Mutating a minibinder against a GIY-YIG domain-containing protein

The target is a GIY-YIG domain-containing protein from a marine sediment metagenome, possibly a single domain of it.

Target sequence: MPLADLLMERFKVRTRAVENPKAVTKAKDTAQIILSNNPNRLGFVIVNLGAEVCYVGLTREIEAATRGIRLDANGGIVSMIWDEDFDMVAWGWWIIAASGTPAVYCIEIVEY

Starting binder sequence: NIEDLIQKIIELRIRTKEEAKSNDKEDAIDIWIAFKRVRSEIKAIDTSDKEAKENLFEFYNELFRESISEFESQ

A model of the two together, with the target as the first chain:
């Protein structure tokens, strides 16, 4: 049984994967929103595809190397899922590059 | 080993109540990292008692969820 069918059957929820935001492909040396607060989010993945380190945090006040979750260059990744990370999955998230403008990729899973 | 992890989870819950007073939502990340480390230790438990391990995961999840919710009102 596909997972989406199980979720609909047992929990009456529908899910889909969304690239979000589609337009965000570069982090910057100032804090940028990468995921808006969304109560319907069930999970997300953020991947640093670039050659510079990034940091992901919960507020605009993230600072490279001192606050946030470190995303190493060339594939650093953070992911969260509703059944392990609960409310944090739905919160807004910010990203900052240590330097340059590294490419960043984000996918979220949302209920609708 | 299970007893030690129960104690670690309780200590993290207490630490969370203290850190949530700071009104700094970024502290939730430090709490999340600490809980994820404990989760990895629970996962690594080598035991034939599957029910005890599952009960430990349920206890972990309950306290982690409560801990993170302290920062929701921030």

All structures and all effects of mutations here are inferred from computational predictions, not measured.

The first design changes E to N at position 26, in the binder's second helix. E26 lies against target G57 and R67, and hydrogen bonds to T59 and to the backbone of L58 and T59. Relative to the starting binder, the mutation is predicted to strengthen the association with the target. N26 keeps hydrogen bonds to T59 and the L58 backbone, and rests on L58 instead of G57 and R67, while binder I29 loses contact with target G68. A shorter, neutral amide may fit this loop more comfortably. This design becomes the template, meaning the best so far, on which further mutations are made.

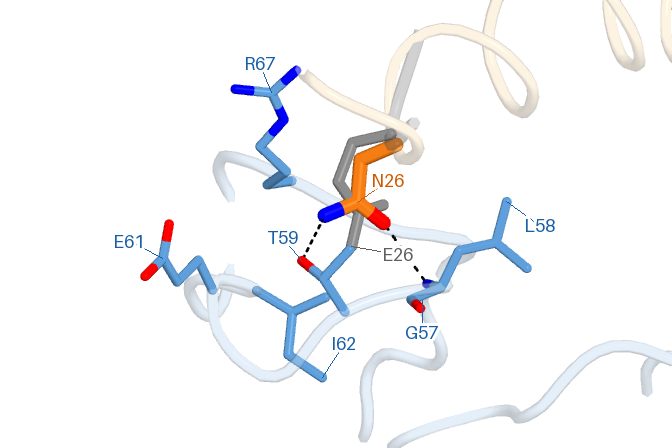
E to N at position 26, with the old side chain in gray, the new one in orange, and target residues including G57, L58, T59 and R67 in blue. In every panel, a dashed line is a polar contact in that particular model; the text goes by what most predictions agree on, which may be fewer bonds.

The next design changes K to E at position 25, where the lysine lies against target L58 and W91. For this variant, predicted binding deteriorates sharply. No reliable bound arrangement emerges, so there are no new contacts to read. Lysine's long hydrocarbon stem and positive tip plausibly suit leucine and an aromatic ring better than a shorter, negative side chain does.

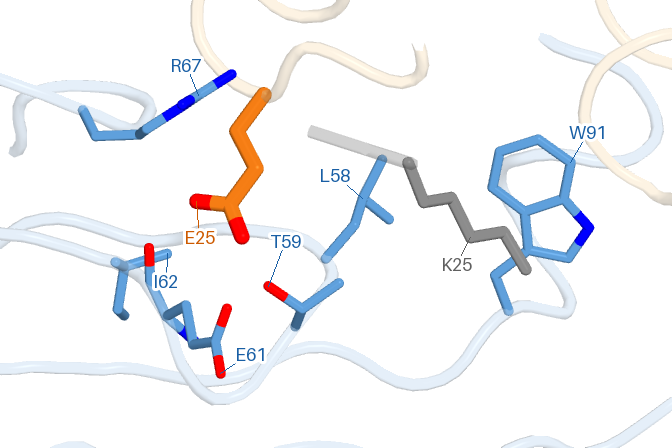
K to E at position 25, overlaid on the template's pose, with target L58 and W91.

Further along the second helix, K36 forms salt bridges with target E84 and D85, and a design changes K to M at position 36. The predicted consequence is greatly weakened binding, with the binder's placement left uncertain. Methionine has a similar length but no charge, which suggests that this acidic loop needs a positive partner here.

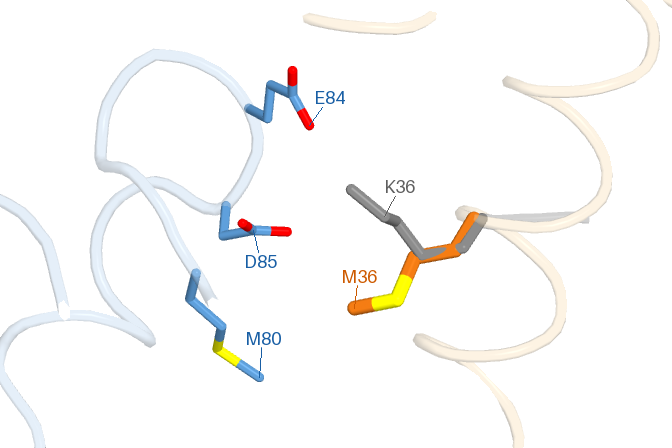
K to M at position 36, overlaid on the template's pose, with target M80, E84 and D85.

In the third helix, a design changes N to W at position 61, where the asparagine rests against target F86. Relative to the template, this greatly weakens the modelled association, and no dependable complex is found. An aromatic pairing with F86 is chemically reasonable, but tryptophan may be too large for the space.

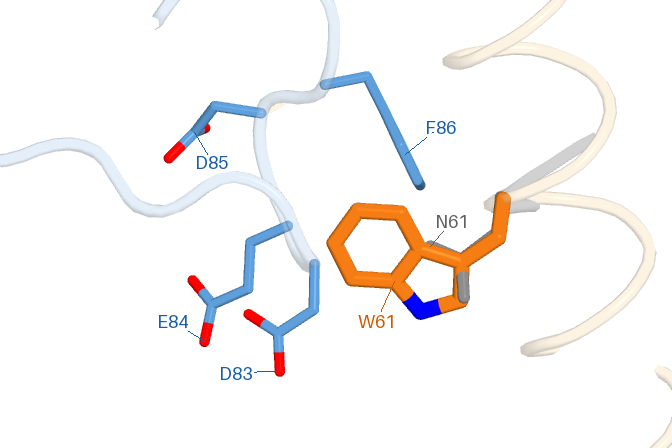
N to W at position 61, overlaid on the template's pose, with target E84, D85 and F86.

Another design changes K to E at position 17, in the first helix, where the lysine has no lasting contact with the target. For this variant, binding is predicted to improve. E17 makes no lasting contact either, although binder R65 gains a salt bridge with target D87. The charge reversal may act indirectly on how the helices sit, but the local contacts do not explain the gain. The template now carries E17 and N26.

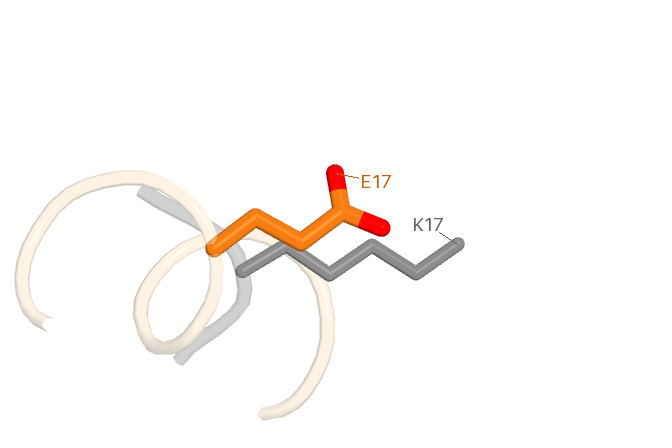
K to E at position 17, with no target residue near enough to be drawn.

The next design combines I to Q at position 14, F to M at position 64 and S to A at position 69. Binder F64, in the third helix, lies against target D85 and F86, while I14 in the first helix and S69 in the third have no consistent target partner. The computed consequence is much weaker binding. The complex is too uncertain to inspect, and this design alone cannot show which mutation is responsible.

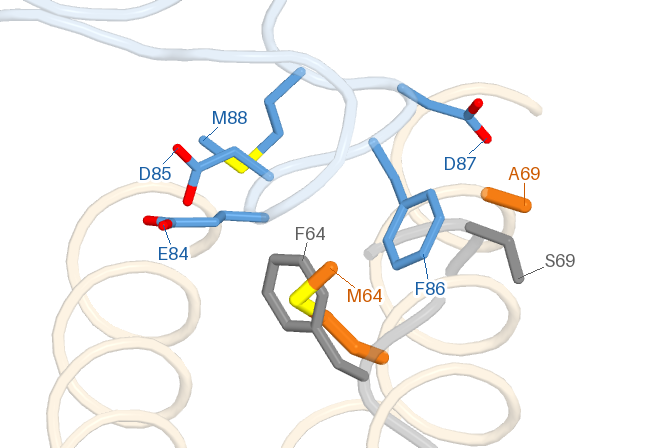
F to M at position 64 and S to A at position 69, with target D85, F86 and D87.

Within the second helix, a design changes K to D at position 25, N to Q at position 26 and R to W at position 39. K25 touches target L58 and W91, N26 hydrogen bonds to target L58 and T59, and R39 lies along target E84 in a salt bridge. Relative to the template, the predicted association is far weaker, with no settled placement. An acid at position 25 may repeat the earlier problem with glutamate, though either of the other mutations could contribute.

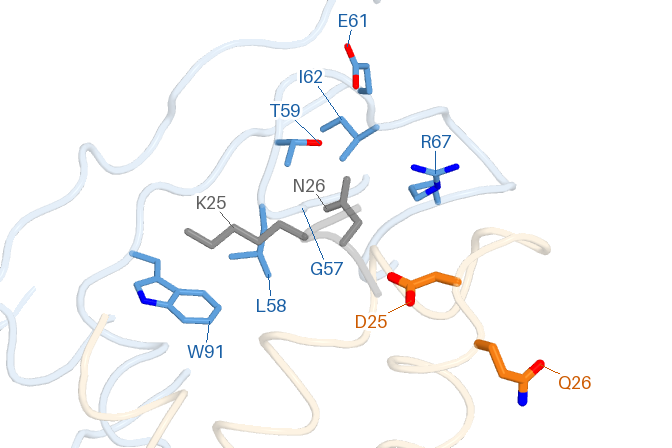
K to D at position 25 and N to Q at position 26, overlaid on the template's pose, with target L58, T59 and W91.

In the binder loop before the second helix, D24 forms a salt bridge with target R67. For the variant with D to Y at position 24, binding is expected to deteriorate severely. The prediction cannot place the binder with confidence. Tyrosine can stack against arginine, but it is bulky and neutral, so the loss of the charge pair is a likely cause.

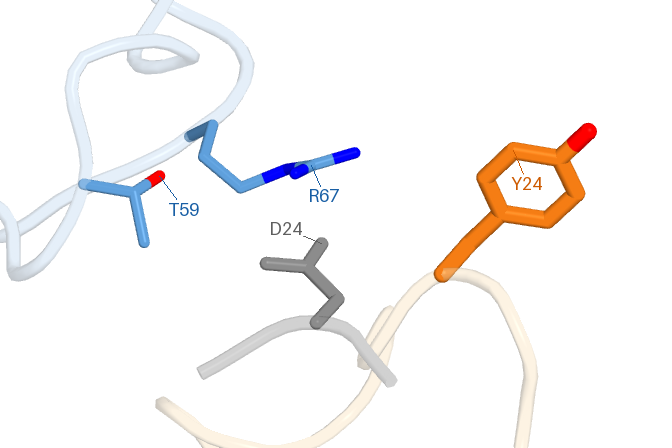
D to Y at position 24, overlaid on the template's pose, with target T59 and R67.

The next design changes only R to Q at position 39, the arginine that pairs with target E84. The predicted consequence is weakened binding. Q39 only grazes E84, and the binder's third helix loses contacts too: F64 with target D85, the R65 salt bridge with target D87, and the packing of E72 against target W91. The arginine may therefore help hold the wider interface in position.

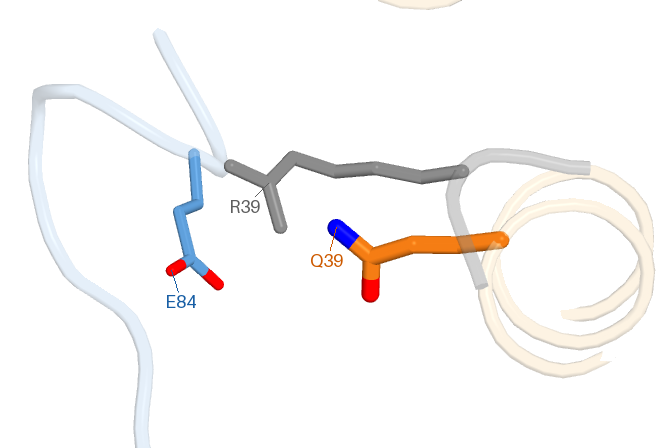
R to Q at position 39, with target E84.

Another design changes E to L at position 19, F to M at position 64 and E to L at position 70. F64 touches target D85 and F86, whereas E19 in the first helix and E70 in the third make no persistent target contact. Relative to the template, these mutations strengthen the predicted association. M64 rests on F86 alone, and neither leucine engages the target. Binder E72 gains a hydrogen bond to target W91, while binder R65 loses its salt bridge with target D87, so that bridge appears dispensable. Flexible methionine may adapt well to F86, and removing two negative charges may ease the approach to an acidic surface, but no single mutation can take the credit. All three enter the template.

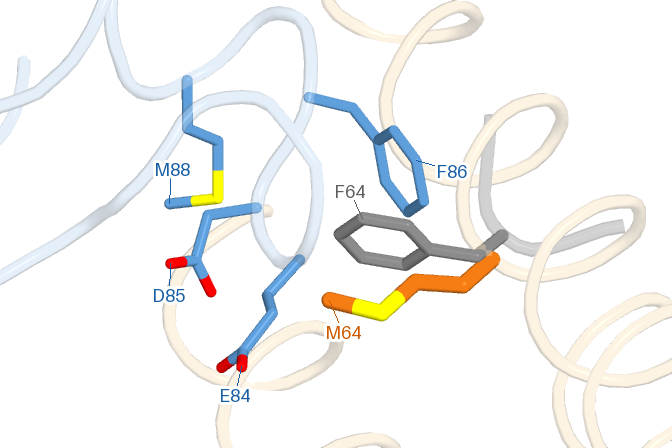
F to M at position 64, with target D85, F86 and M88.

The next design changes R to H at position 39, S to R at position 69 and E to H at position 72. R39 pairs with target E84, and S69 now brushes target D87. E72, in the third helix, contacts and hydrogen bonds to target W91 while sitting near the like charge of D87. For this variant, modelled binding deteriorates greatly, and no trustworthy complex results. Any benefit from a better charge match with D87 seems to be outweighed, perhaps by disruption at E84 or W91, but the effects cannot be separated.

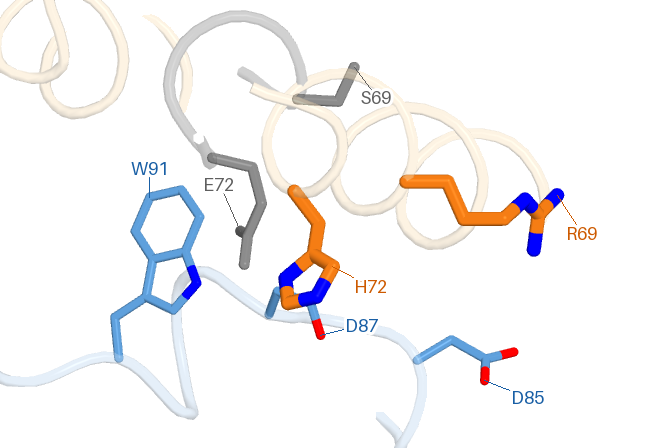
S to R at position 69 and E to H at position 72, with target D85, D87 and W91.

A single mutation, R to K at position 39, replaces the salt bridge partner of target E84 with another positive residue. The expected consequence is much weaker binding, without a well-defined bound position. Charge alone does not appear sufficient, since even neutral glutamine costs less in the earlier template. Arginine's reach and its flat, hydrogen-bonding guanidinium group may be what matters.

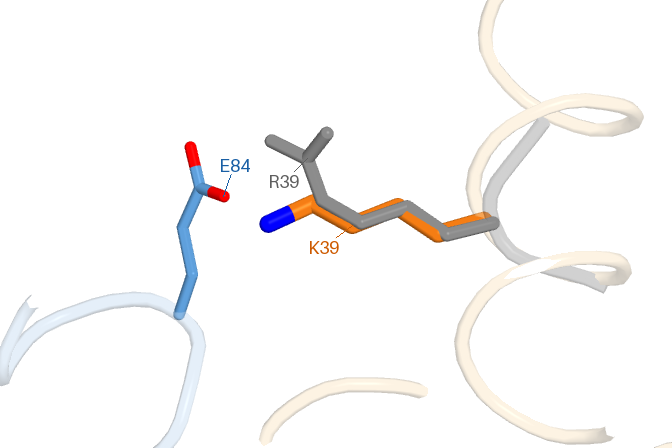
R to K at position 39, overlaid on the template's pose, with target E84.

One design touches every helix, with I to R at position 6, K to R at position 43 and I to L at position 68. Of the old residues, only I68 consistently meets the target, at M88 and W91. Relative to the template, the predicted association is essentially unaltered. L68 keeps M88 but loses W91, while binder A28 picks up target W91 and binder I29 picks up target M88. Neither new arginine finds a lasting target partner. The hydrophobic contacts seem to redistribute with little net effect, and these mutations are not carried forward.

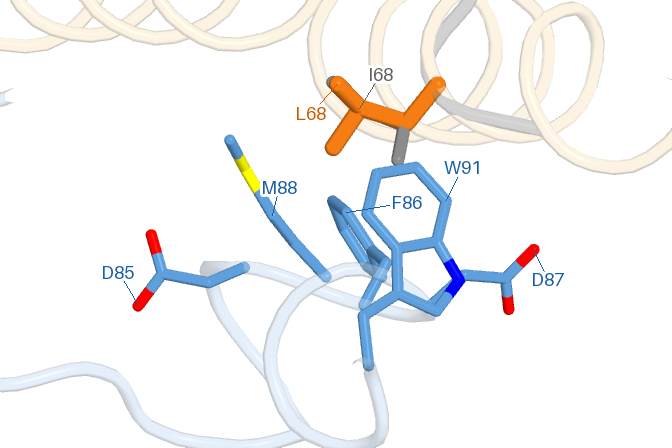
I to L at position 68, with target residues including M88 and W91.

The next design changes R to T at position 39, opposite the arginine's partner, target E84. For this variant, binding is predicted to deteriorate steeply, and the binder's placement is unresolved. Threonine is uncharged and probably too short to reach E84, and its branching near the backbone is also unfavorable in a helix.

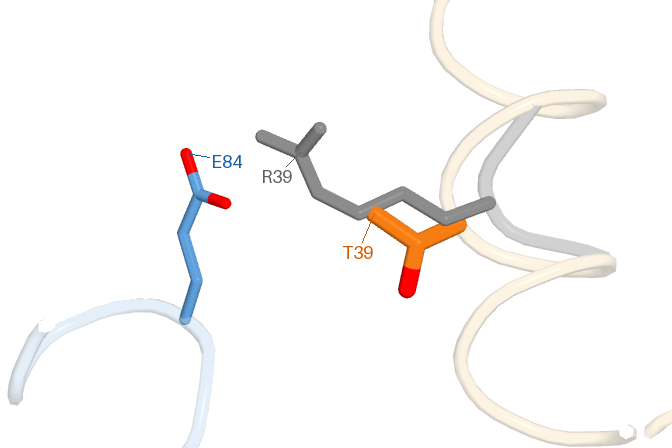
R to T at position 39, overlaid on the template's pose, with target E84.

Another design changes S to A at position 69 by itself, where the serine makes only glancing contact with target D87. The computed consequence is greatly weakened binding, with no reliable complex. So light a contact does not explain so large a loss. The result does suggest that this mutation could account for the earlier loss with Q14, M64 and A69 together, especially as M64 is tolerated in the present template.

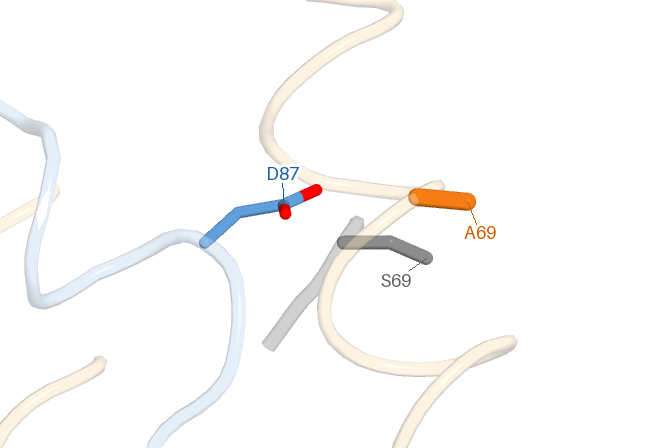
S to A at position 69, with target D87.

A further design changes R to Y at position 39, putting an aromatic ring in place of the arginine that bridges to target E84. Relative to the template, this greatly weakens the predicted association, and the bound arrangement is again uncertain. Like the other replacements here, tyrosine presumably cannot reproduce arginine's combination of length, charge and hydrogen-bonding geometry.

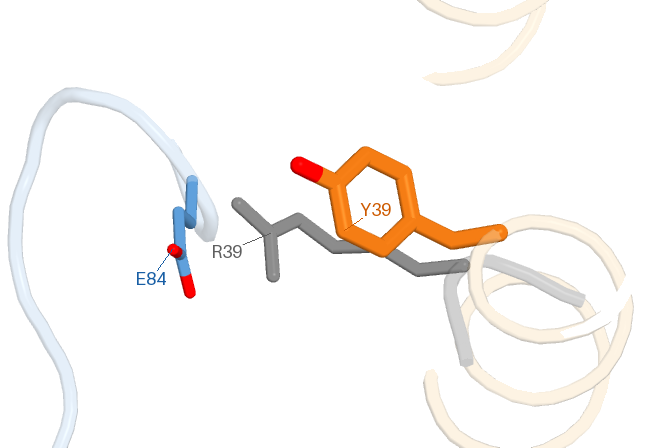
R to Y at position 39, with target E84.

The best design overall carries K to E at position 17, E to L at position 19, E to N at position 26, F to M at position 64 and E to L at position 70. It is predicted to bind far better than the starting binder, and its interface is modelled with confidence.

Final binder sequence: NIEDLIQKIIELRIRTEELAKSNDKNDAIDIWIAFKRVRSEIKAIDTSDKEAKENLFEFYNELMRESISLFESQ

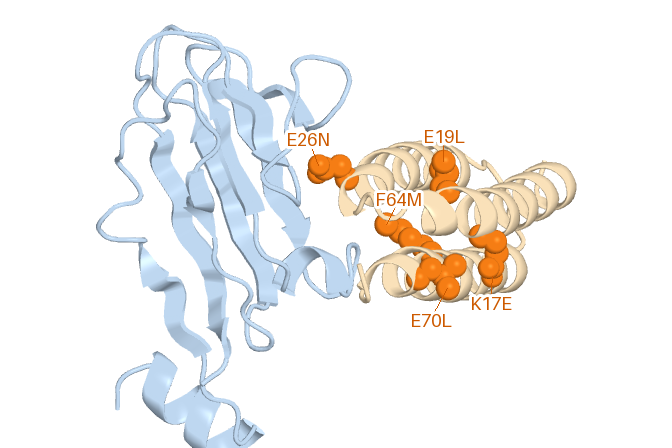
The whole final complex, with the target in pale blue, the binder in pale orange, and side chains that differ from the start as orange spheres.

Against this target, the predictions favor a hydrophobic center flanked by matched charges. On one side, they favor acidic binder D24 facing target R67. On the other, they favor positive K36 facing target E84 and D85, and specifically arginine at position 39 facing E84. At the target's L58 and T59 loop, they prefer the small, neutral, hydrogen-bonding N26, next to a long, positive K25 that lies against target L58 and W91.

In the modelled center, binder I29 covers target G57, L58 and I69, and binder W32 covers target I69, M80 and M88 while hydrogen bonding to D85, although neither position is tested by mutation. The binder's third helix surrounds target F86 with N61, M64 and R65, and meets target W91 with I68, F71 and E72. Position 68 also touches target M88 and appears to accept either isoleucine or leucine.

The predictions disfavor an acid at binder position 25, loss of the charges at positions 24 and 36, every tested replacement of R39, a bulky tryptophan at position 61, and alanine in place of S69. They also favor glutamate at position 17, so positions with little or no target contact deserve attention alongside those that carry the interface.